# Nanobody changes against a helical face of YbaB

The binding site on the actinomycete nucleoid-associated protein YbaB posed a problem of mixed chemistry. Alanines and a valine formed a low, nonpolar strip along a helix, bordered by acidic and polar side chains. A binder had to cover that strip without burying the neighboring carboxylates unpaired.

Target sequence: MTAPQESAEQPAVAPNAARSTRYAAEAALVARNVATIERVQQTLRDLRKKWASIDVHMESAEGDVQLSVNHHGRLMSLSLAPGCTTRYTNEGLEQVISTTLQAAVADAYAEREVIEQHAEEAAREAAKLLDNLQ

Starting nanobody (VHH): QVQLVESGGGLVQAGGSLRLSCAASGFIYIILIPWWYRQAPGKEREWVAAISWGSGKTWYADSVKGRFTISRDNAKNTVYLQMNSLKPEDTAVYYCNVLAMTGPGSPGRYWGQGTQVTVSA

This is the structural model for those sequences.
């Protein structure tokens, strides 16, 4: 009885050189996508730092009121020029302080909006890239 | 009523420079944030740059960072956009937008009519 004939394994794939080129191209694509994700993540971290460090200084038209607010719109400092109680009535000084504070809070809110819009754009870019990676 | 007038647009070759101006007039109490936006034909409007009038902090879209500079002149109620190293992709109508207060109360947002920038290859 003769031994069974050994069957050669049938190659189901392209030649080794073409397959190696395909793997190299796929590896390069993955590396580029990872680098893009890392870049977007760094952008988002930088934007969060800018958001937390919002510090708005505002001055009244004549320079008699100087104040600052933080990223929550909270008053952090207030300074009045010498002689304000002579130049203003109590009601007048209250109005100048209130108006200067309103402007500072509006500026802080607007700075937050710019940063939030930029972060949303970066997050959308990252989401699209992650969907493509599957 | 606040009015914004843009100027400085035009035709320029790639690699060239233009300086856009946006002059604000009317009854303005406080300027807060001037912005530049742009819109190319068939594309969505995109922001380009912003500056805080009070703090002088600036923000740029990634596509223009390093090439464009936003600035302001408080005495003239004017904001500028210096555009350097211009590319054909920068071709668009450029719009000025300003967040400002015209008196006590909530700020308003005001738009200019736009100025055309065309960058030829």
């Amino acid at each position: 009885m003769t031994a069974p004939q050994e069957s050669a394994e049938q190659p189901a794939v392209a030649p080794n050189a073409a397959r190696s080129t395909r793997y190299a191209a796929e590896a390069a694509l993955v590396a580029r996508n990872v680098a893009t994700i890392e870049r977007v993540q760094q952008t988002l971290r930088d934007l969060r730092k800018k958001w937390a460090s919002i510090d708005v200084h505002m001055e009244s038209a004549e320079g008699d009121v100087q104040l600052s607010v933080n990223h929550h719109g909270r008053l952090m400092s207030l300074s009045l020029a010498p002689g304000c109680t002579t130049r203003y009535t109590n009601e007048g000084l209250e109005q100048v302080i209130s108006t200067t504070l309103q402007a500072a809070v509006a500026d802080a809110y607007a700075e937050r909006e710019v940063i939030e819009q930029h972060a949303e754009e970066a997050a959308r870019e990252a989401a699209k890239l992650l969907d493509n990676l599957q | 009523q606040v009015q914004l007038v843009e100027s400085g647009g035009g035709l320029v070759q790639a690699g060239g420079s233009l300086r856009l101006s946006c002059a604000a007039s009317g009854f303005i109490y406080i300027i807060l944030i001037p912005w530049w936006y742009r819109q190319a034909p068939g594309k969505e409007r995109e922001w380009v740059a912003a500056i805080s009038w009070g703090s002088g902090k600036t923000w740029y879209a990634d596509s223009v960072k390093g090439r464009f500079t936003i600035s302001r002149d408080n005495a003239k109620n004017t904001v500028y956009l210096q555009m350097n190293s211009l590319k054909p992709e920068d071709t668009a109508v450029y719009y000025c937008n300003v967040l400002a207060m015209t008196g006590p109360g909530s700020p308003g947002r005001y738009w200019g009519q736009g100025t055309q920038v065309t960058v030829s290859a």

Every structure here, and every gain or loss in binding, was a computational estimate rather than a measurement. Residues were numbered sequentially along each chain, not by an antibody scheme. At each step a script made changes to the parent sequence, meaning the best nanobody up to that point.

## Step 1: W59S and M101I

W59S with M101I, against the parent sequence: the predicted advantage went to the parent. Trp59 in CDR2 had covered target Glu111 and Val114, and Met101 in CDR3 had rested on target Ala103. The variant could not be placed reliably. Serine gave up a broad ring and isoleucine introduced a branch near the backbone, so either could have spoiled the fit.

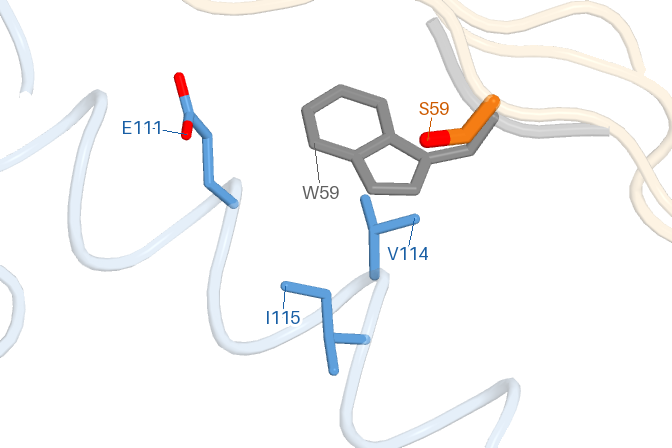
W59S laid onto the earlier design's pose, with the old side chain gray, the new one orange, and target Glu111, Val114 and Ile115 blue. Dashes in these pictures mark polar contacts in a single prediction; the description keeps to bonds found in a majority of the models.

## Step 2: K57A and W59S

The K57A and W59S variant's predicted grip was far looser than the parent's. Lys57 in CDR2 had formed a salt bridge with target Glu111, which Trp59 also touched. No dependable pose emerged, plausibly because that glutamate lost a countercharge and its aromatic cover together.

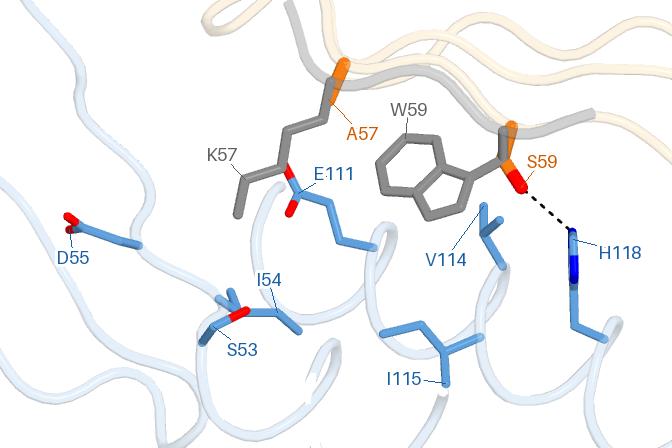
W59S and K57A, with target residues including Glu111, Val114 and Ile115.

## Step 3: L32G and P107L

With L32G and P107L, the variant was predicted to bind much more weakly than the parent. Leu32 in CDR1 had lain across target Ala103 and Ala106, and Pro107 in CDR3 had also met Ala106. The variant's position was uncertain. Glycine offered the alanines no side chain, while losing the proline may have loosened CDR3.

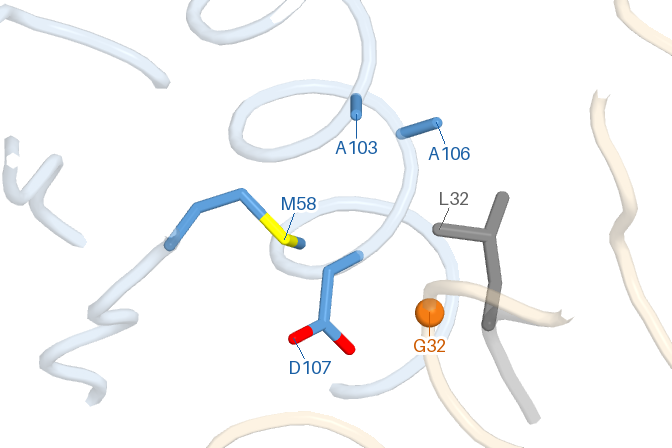
L32G, with target Met58, Ala103, Ala106 and Asp107.

## Step 4: L32E and G54P

L32E and G54P gave what was likely, by prediction, a far poorer binder. The first put a carboxylate where leucine had covered target Ala103 and Ala106. The second constrained CDR2 at a glycine that had grazed target Asp107. No convincing complex was modelled, and either charge burial or backbone strain could have been responsible.

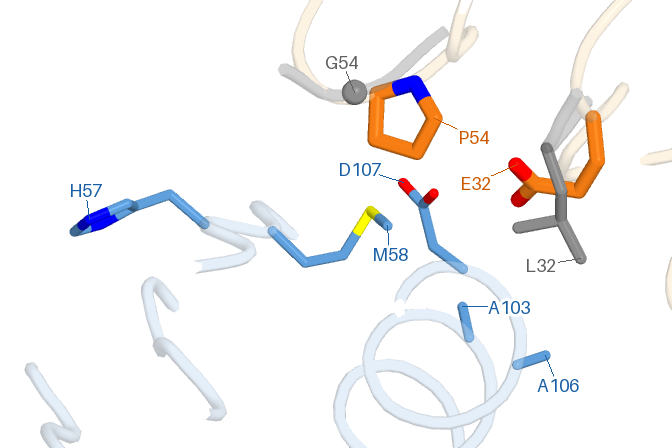
L32E and G54P laid onto the earlier design's pose, with target residues including Ala103, Ala106 and Asp107.

## Step 5: S52M and G105L

When the S52M and G105L variant was set against the parent, its computed binding was greatly inferior. Ser52 in CDR2 had hydrogen-bonded to target Asp107 and Glu111, and Gly105 in CDR3 had brushed target Gln102. Both replacements brought greasy bulk to polar surroundings, which may explain why the variant found no clear pose.

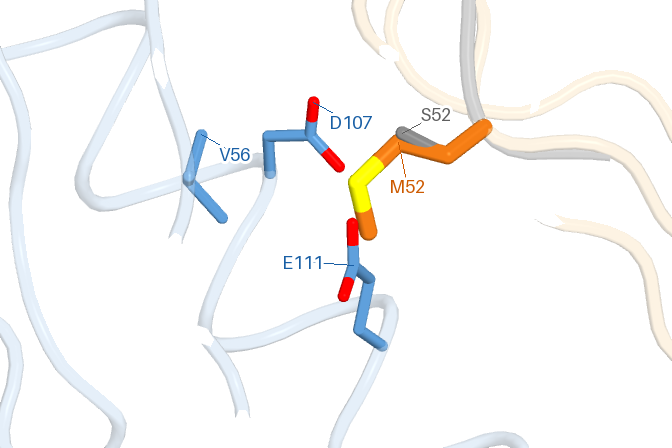
S52M laid onto the earlier design's pose, with target Val56, Asp107 and Glu111.

## Step 6: Y29P and W35R

Swapped into the parent, Y29P and W35R impaired predicted binding. In CDR1, Tyr29 had leaned on target Thr99, and Trp35 on target Val114 and Gln117. The variant's contacts could not be assigned. Proline may have distorted the loop, and arginine was probably a poor substitute for an indole over valine.

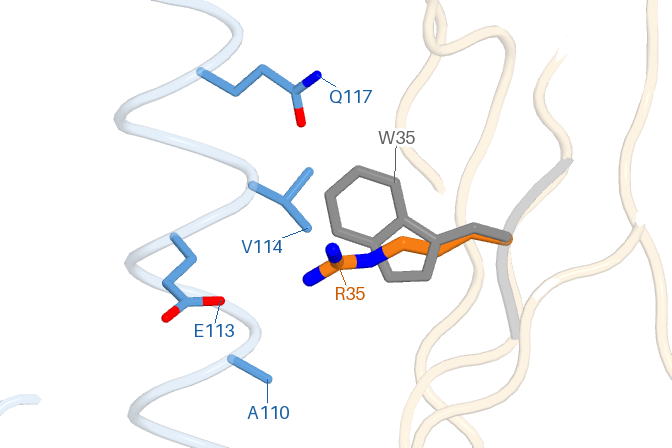
W35R, with target Ala110, Glu113, Val114 and Gln117.

## Step 7: K57S and W59L

K57S with W59L left the parent far ahead in predicted binding. Serine could not reproduce the Lys57 salt bridge to target Glu111, and leucine offered less surface to target Glu111 and Val114 than Trp59 had. The binding mode was unresolved. Keeping position 59 nonpolar was apparently not enough, at least without the lysine.

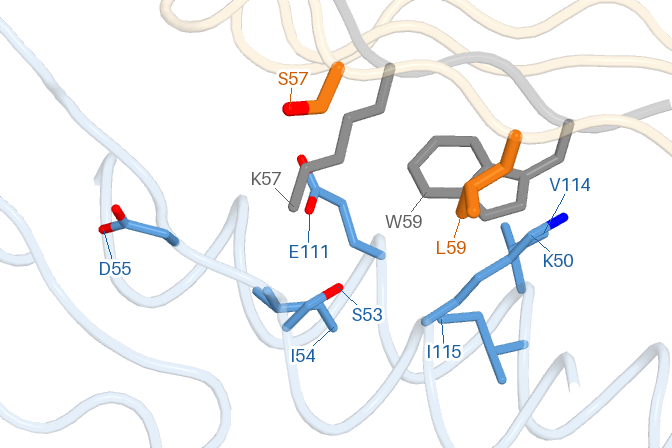
W59L and K57S, with target residues including Glu111, Val114 and Ile115.

## Step 8: I33R and G105F

With I33R and G105F, the modelled grip became far looser. Ile33 in CDR1 had sat against target Ala110, and Gly105 at the edge of target Gln102. Arginine might have suited the nearby acids, but no trustworthy pose showed such pairing. Phenylalanine may also have crowded CDR3.

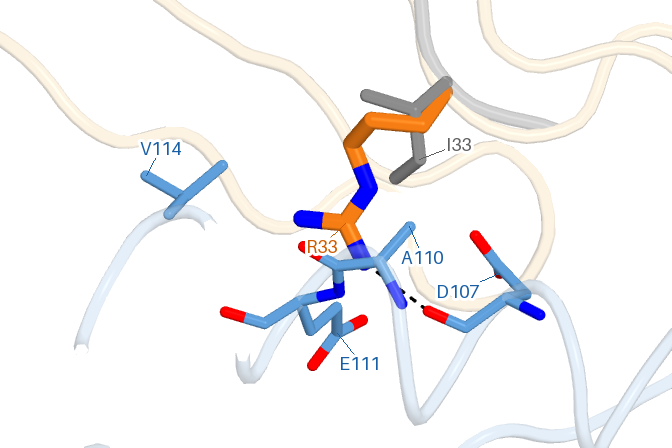
I33R, with target Asp107, Ala110, Glu111 and Val114.

## Step 9: Y29F and I33R

The Y29F and I33R variant was also predicted to bind much more weakly. Y29F kept the ring that had met target Thr99, removing only a hydroxyl, yet the complex was again poorly defined. Suspicion therefore fell on exchanging isoleucine for arginine over target Ala110, although that change was not tested alone.

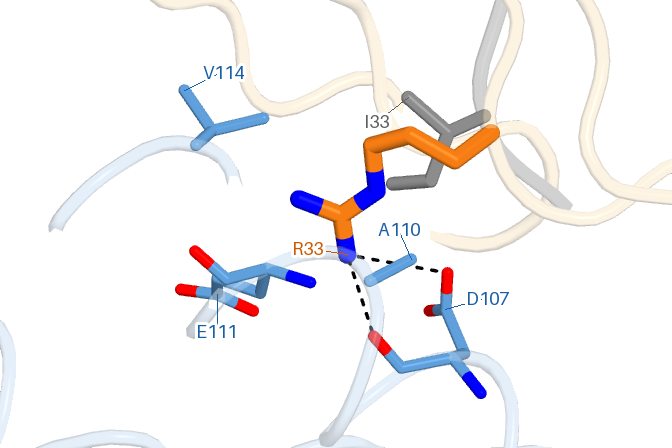
I33R in the step 9 variant, with target Asp107, Ala110, Glu111 and Val114.

## Step 10: I33E and S52G

I33E and S52G made for an expected binder far poorer than the parent. Glutamate replaced the nonpolar contact with target Ala110, and glycine removed the Ser52 hydroxyl beside target Asp107 and Glu111. No firm placement followed. Repulsion between the new carboxylate and those acids was a reasonable explanation.

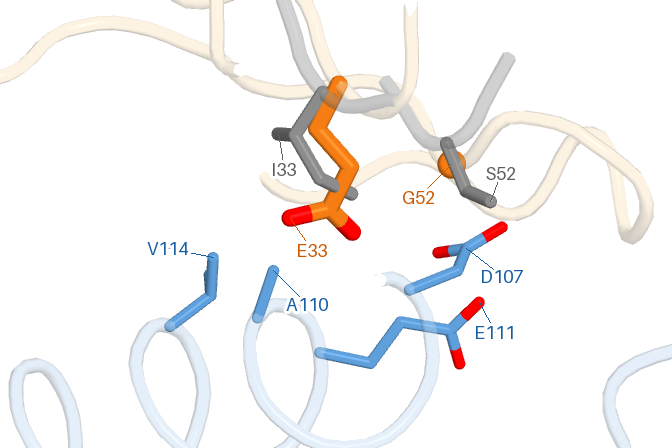
I33E and S52G laid onto the earlier design's pose, with target Asp107, Ala110, Glu111 and Val114.

## Step 11: S52Y and W59Y

Compared with the parent, the S52Y and W59Y variant had markedly inferior predicted binding. Ser52 and Trp59 had both touched target Glu111, and the paired tyrosines yielded no credible pose. A ring may have been too large for the serine's space, while the other tyrosine may have covered target Val114 less well than tryptophan.

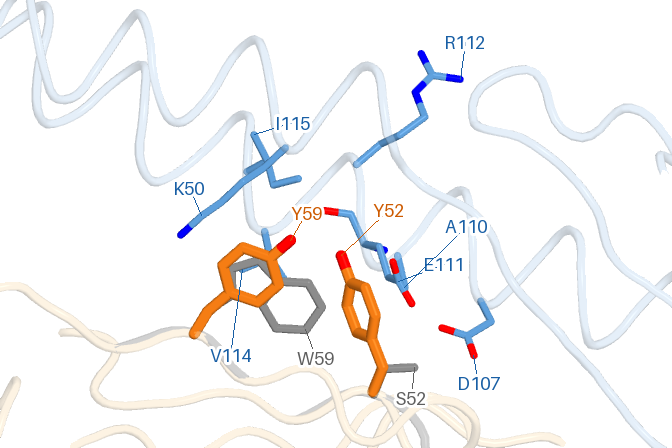
W59Y and S52Y laid onto the earlier design's pose, with target residues including Asp107, Glu111 and Val114.

## Step 12: I30L and I33Y

Introduced together in CDR1, I30L and I33Y greatly boosted predicted binding. Ile33 had reached only target Ala110, whereas Tyr33 spread across Asp107, Ala110 and Glu111. Its ring probably suited both the alanine and the carbon stems of the acids, without adding charge. Leu30 only skimmed target Ala103, where Ile30 had made fuller contact.

Binder Lys57 also settled against target Glu111, while hydrogen bonds were lost from framework Trp47 to target Glu121 and from Ser52 to target Asp107. The contacts pointed to Tyr33, but neither change was isolated. Both were carried forward in the new parent sequence.

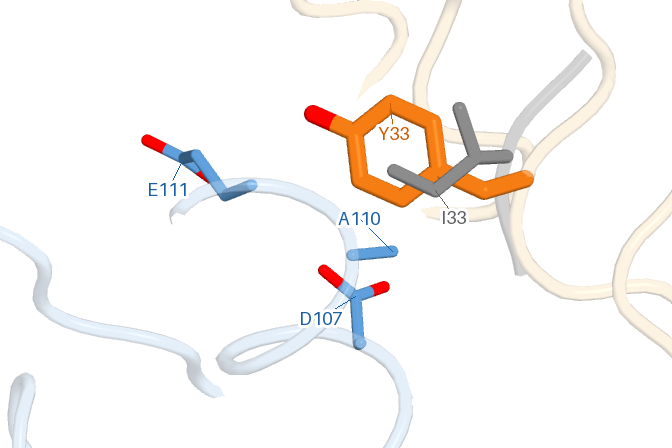
I33Y, with target Asp107, Ala110 and Glu111.

## Step 13: G105N and S106D

G105N with S106D, against the new parent: the computed advantage stayed with the parent. In CDR3, Asn105 lost the glycine's light touch on target Gln102, and neither serine nor aspartate at 106 engaged the target consistently. Binder Pro107 lost its contact with target Ala106. The loop may have shifted, or the added negative charge may have been unwelcome near an acidic surface.

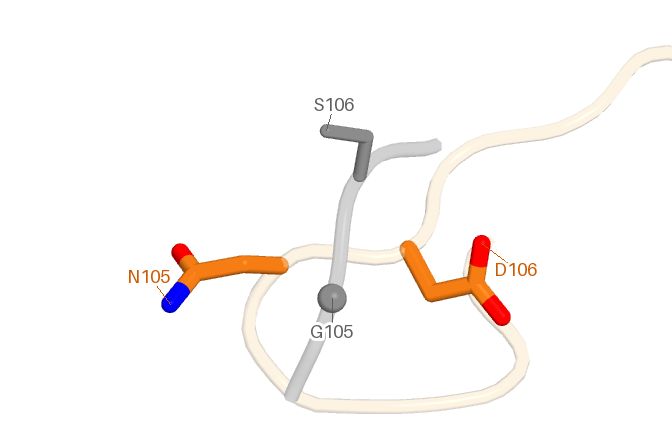
G105N and S106D, with the old binder laid onto the new pose and no target residue close enough to be drawn.

## Step 14: L32W and W59Y

The L32W and W59Y variant's predicted hold was far looser than before. In this parent, Leu32 touched target Ala103, and Trp59 spanned target Lys50, Glu111, Val114 and Ile115. The variant could not be positioned with any certainty. Tryptophan may have overfilled the leucine's place, and tyrosine may have left part of the broader patch uncovered.

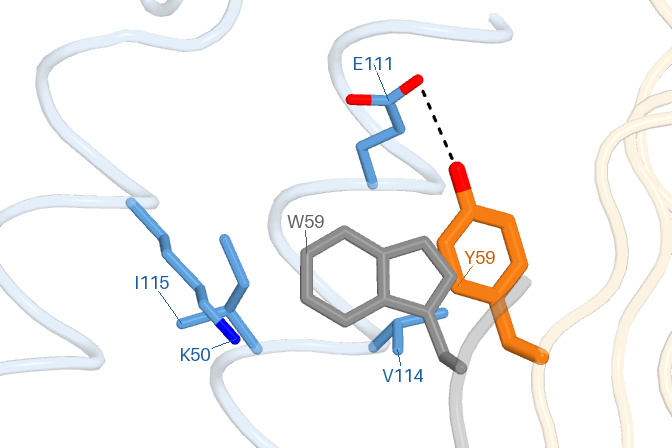
W59Y, with target Lys50, Glu111, Val114 and Ile115.

## Step 15: P34G and G105N

With P34G and G105N, the variant was predicted to bind more tightly than the parent. Position 34 in CDR1 had no lasting target contact as proline or glycine, but Asn105 now lay against target Gln102, a compatible polar neighbor. Pro104 in CDR3 gained contact with target Thr99, including a backbone hydrogen bond, and framework Asp62 gained a backbone hydrogen bond to target Glu121. Binder Lys57 kept its salt bridge but nestled less closely against target Glu111, and Pro107 left target Ala106.

G105N had also appeared in step 13, so its value seemed to depend on the accompanying change. Gly34 may have let the loops settle differently. Both changes entered the parent sequence.

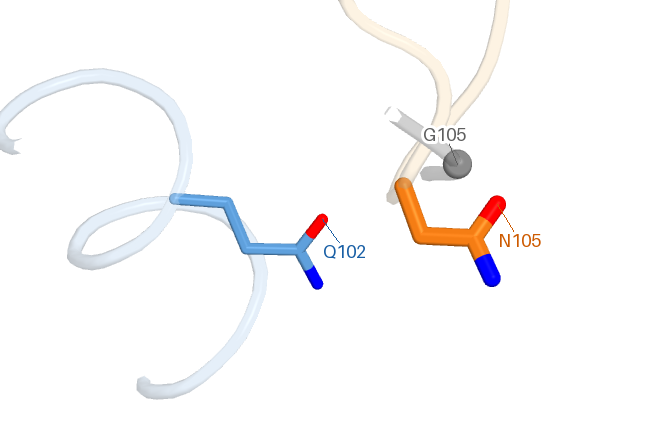
G105N, with target Gln102.

## Step 16: Y33R and S52N

Y33R and S52N produced what was expected to be a poorer binder than this parent. Arg33 kept the tyrosine's contacts with target Ala110 and Glu111 and formed salt bridges to Asp107 and Glu111. Asn52 hydrogen-bonded to target Asp107, which serine had only grazed. New hydrogen bonds also joined framework Tyr37 to target Glu113 and Asn105 to target Ser98.

However, Lys57 lost its salt bridge, binder Ala50 in CDR2 left target Val114, and Trp47 lost a hydrogen bond to the backbone of target Gln117. The new polar pairs may not have repaid those losses and the cost of shedding water.

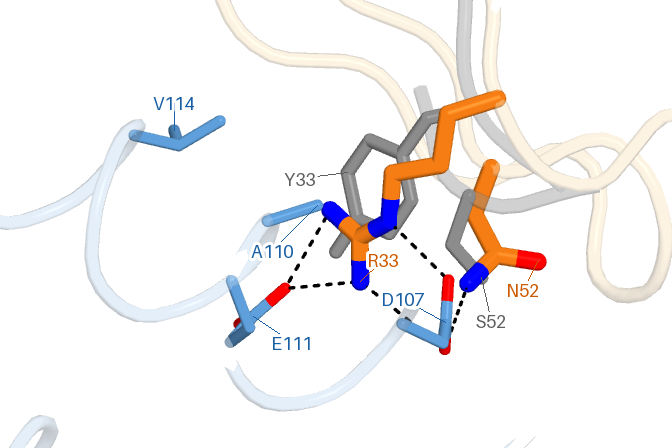
Y33R and S52N, with target Asp107, Ala110, Glu111 and Val114.

## Step 17: Y29G and Y33R

Set against the parent, the Y29G and Y33R variant was inferior in modelled binding. Gly29 gave up the contact with target Thr99. Arg33 covered the same residues as tyrosine, adding salt bridges to target Asp107 and Glu111 and a hydrogen bond to the Asp107 backbone.

Binder Pro107 regained target Ala106, but hydrogen bonds disappeared from Trp47, Asp62 and Pro104 to target Gln117, His118 and Thr99, respectively. Arginine could evidently fit here, yet its charge pairing may have come at the expense of the wider interface.

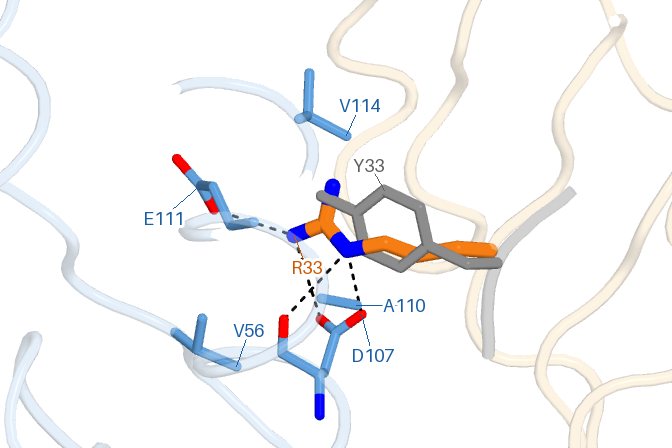
Y33R, with target Val56, Asp107, Ala110, Glu111 and Val114.

## Step 18: L32Y and K57S

Placed in the parent, L32Y and K57S severely impaired predicted binding. Leu32 had covered target Ala103, and Lys57 had paired with target Glu111. No well-defined complex remained. Crowding by the ring, loss of the countercharge, or both could have accounted for this.

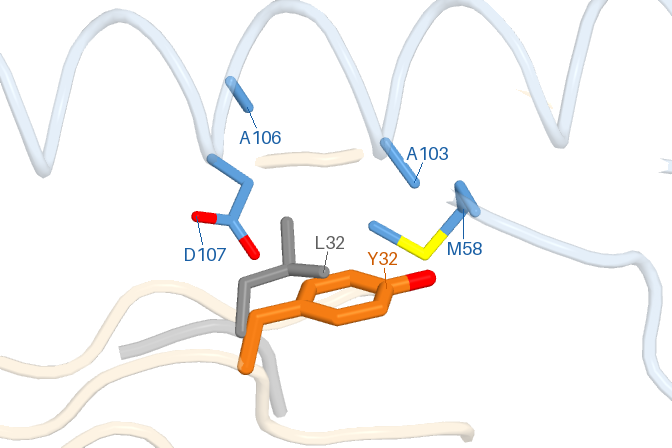
L32Y, with target Met58, Ala103, Ala106 and Asp107.

## The resulting design

The best design came from step 15 and carried I30L, I33Y, P34G and G105N. Its predicted binding was far better than that of the starting nanobody, and its interface was modelled with moderate confidence.

Best sequence: QVQLVESGGGLVQAGGSLRLSCAASGFIYLILYGWWYRQAPGKEREWVAAISWGSGKTWYADSVKGRFTISRDNAKNTVYLQMNSLKPEDTAVYYCNVLAMTGPNSPGRYWGQGTQVTVSA

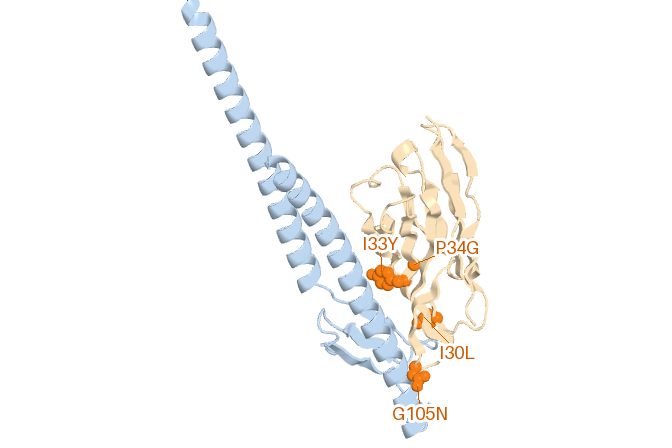
The whole final complex, with the target pale blue, the binder pale orange, and side chains that differ from the start as orange spheres.

## What the predictions favored

The predictions favored nonpolar cover along the helix. Binder Leu32 and Met101 met target Ala103, Leu99 met Ala106, and Trp35, Ala50 and Trp59 gathered around Val114. Position 33 did best as tyrosine, an uncharged ring spanning target Asp107, Ala110 and Glu111.

Beside this strip, the favored design paired binder Lys57 and Arg109 with target Glu111 and Glu113. At one end, binder Tyr29 and Pro104 held target Thr99, and Asn105, in the presence of Gly34, met Gln102. At the other, framework Tyr37, Trp47 and Asp62 supplied hydrogen bonds around target Gln117 and His118.

Because changes always came in pairs, the cautions were inferences. The predictions argued for keeping a medium-sized aliphatic side chain at binder position 32, serine at 52, lysine at 57 and tryptophan at 35 and 59. They argued against new carboxylates at 32, 33 or 106, bulky nonpolar groups at 105, and trading the ring at 33 for arginine, even where it formed salt bridges.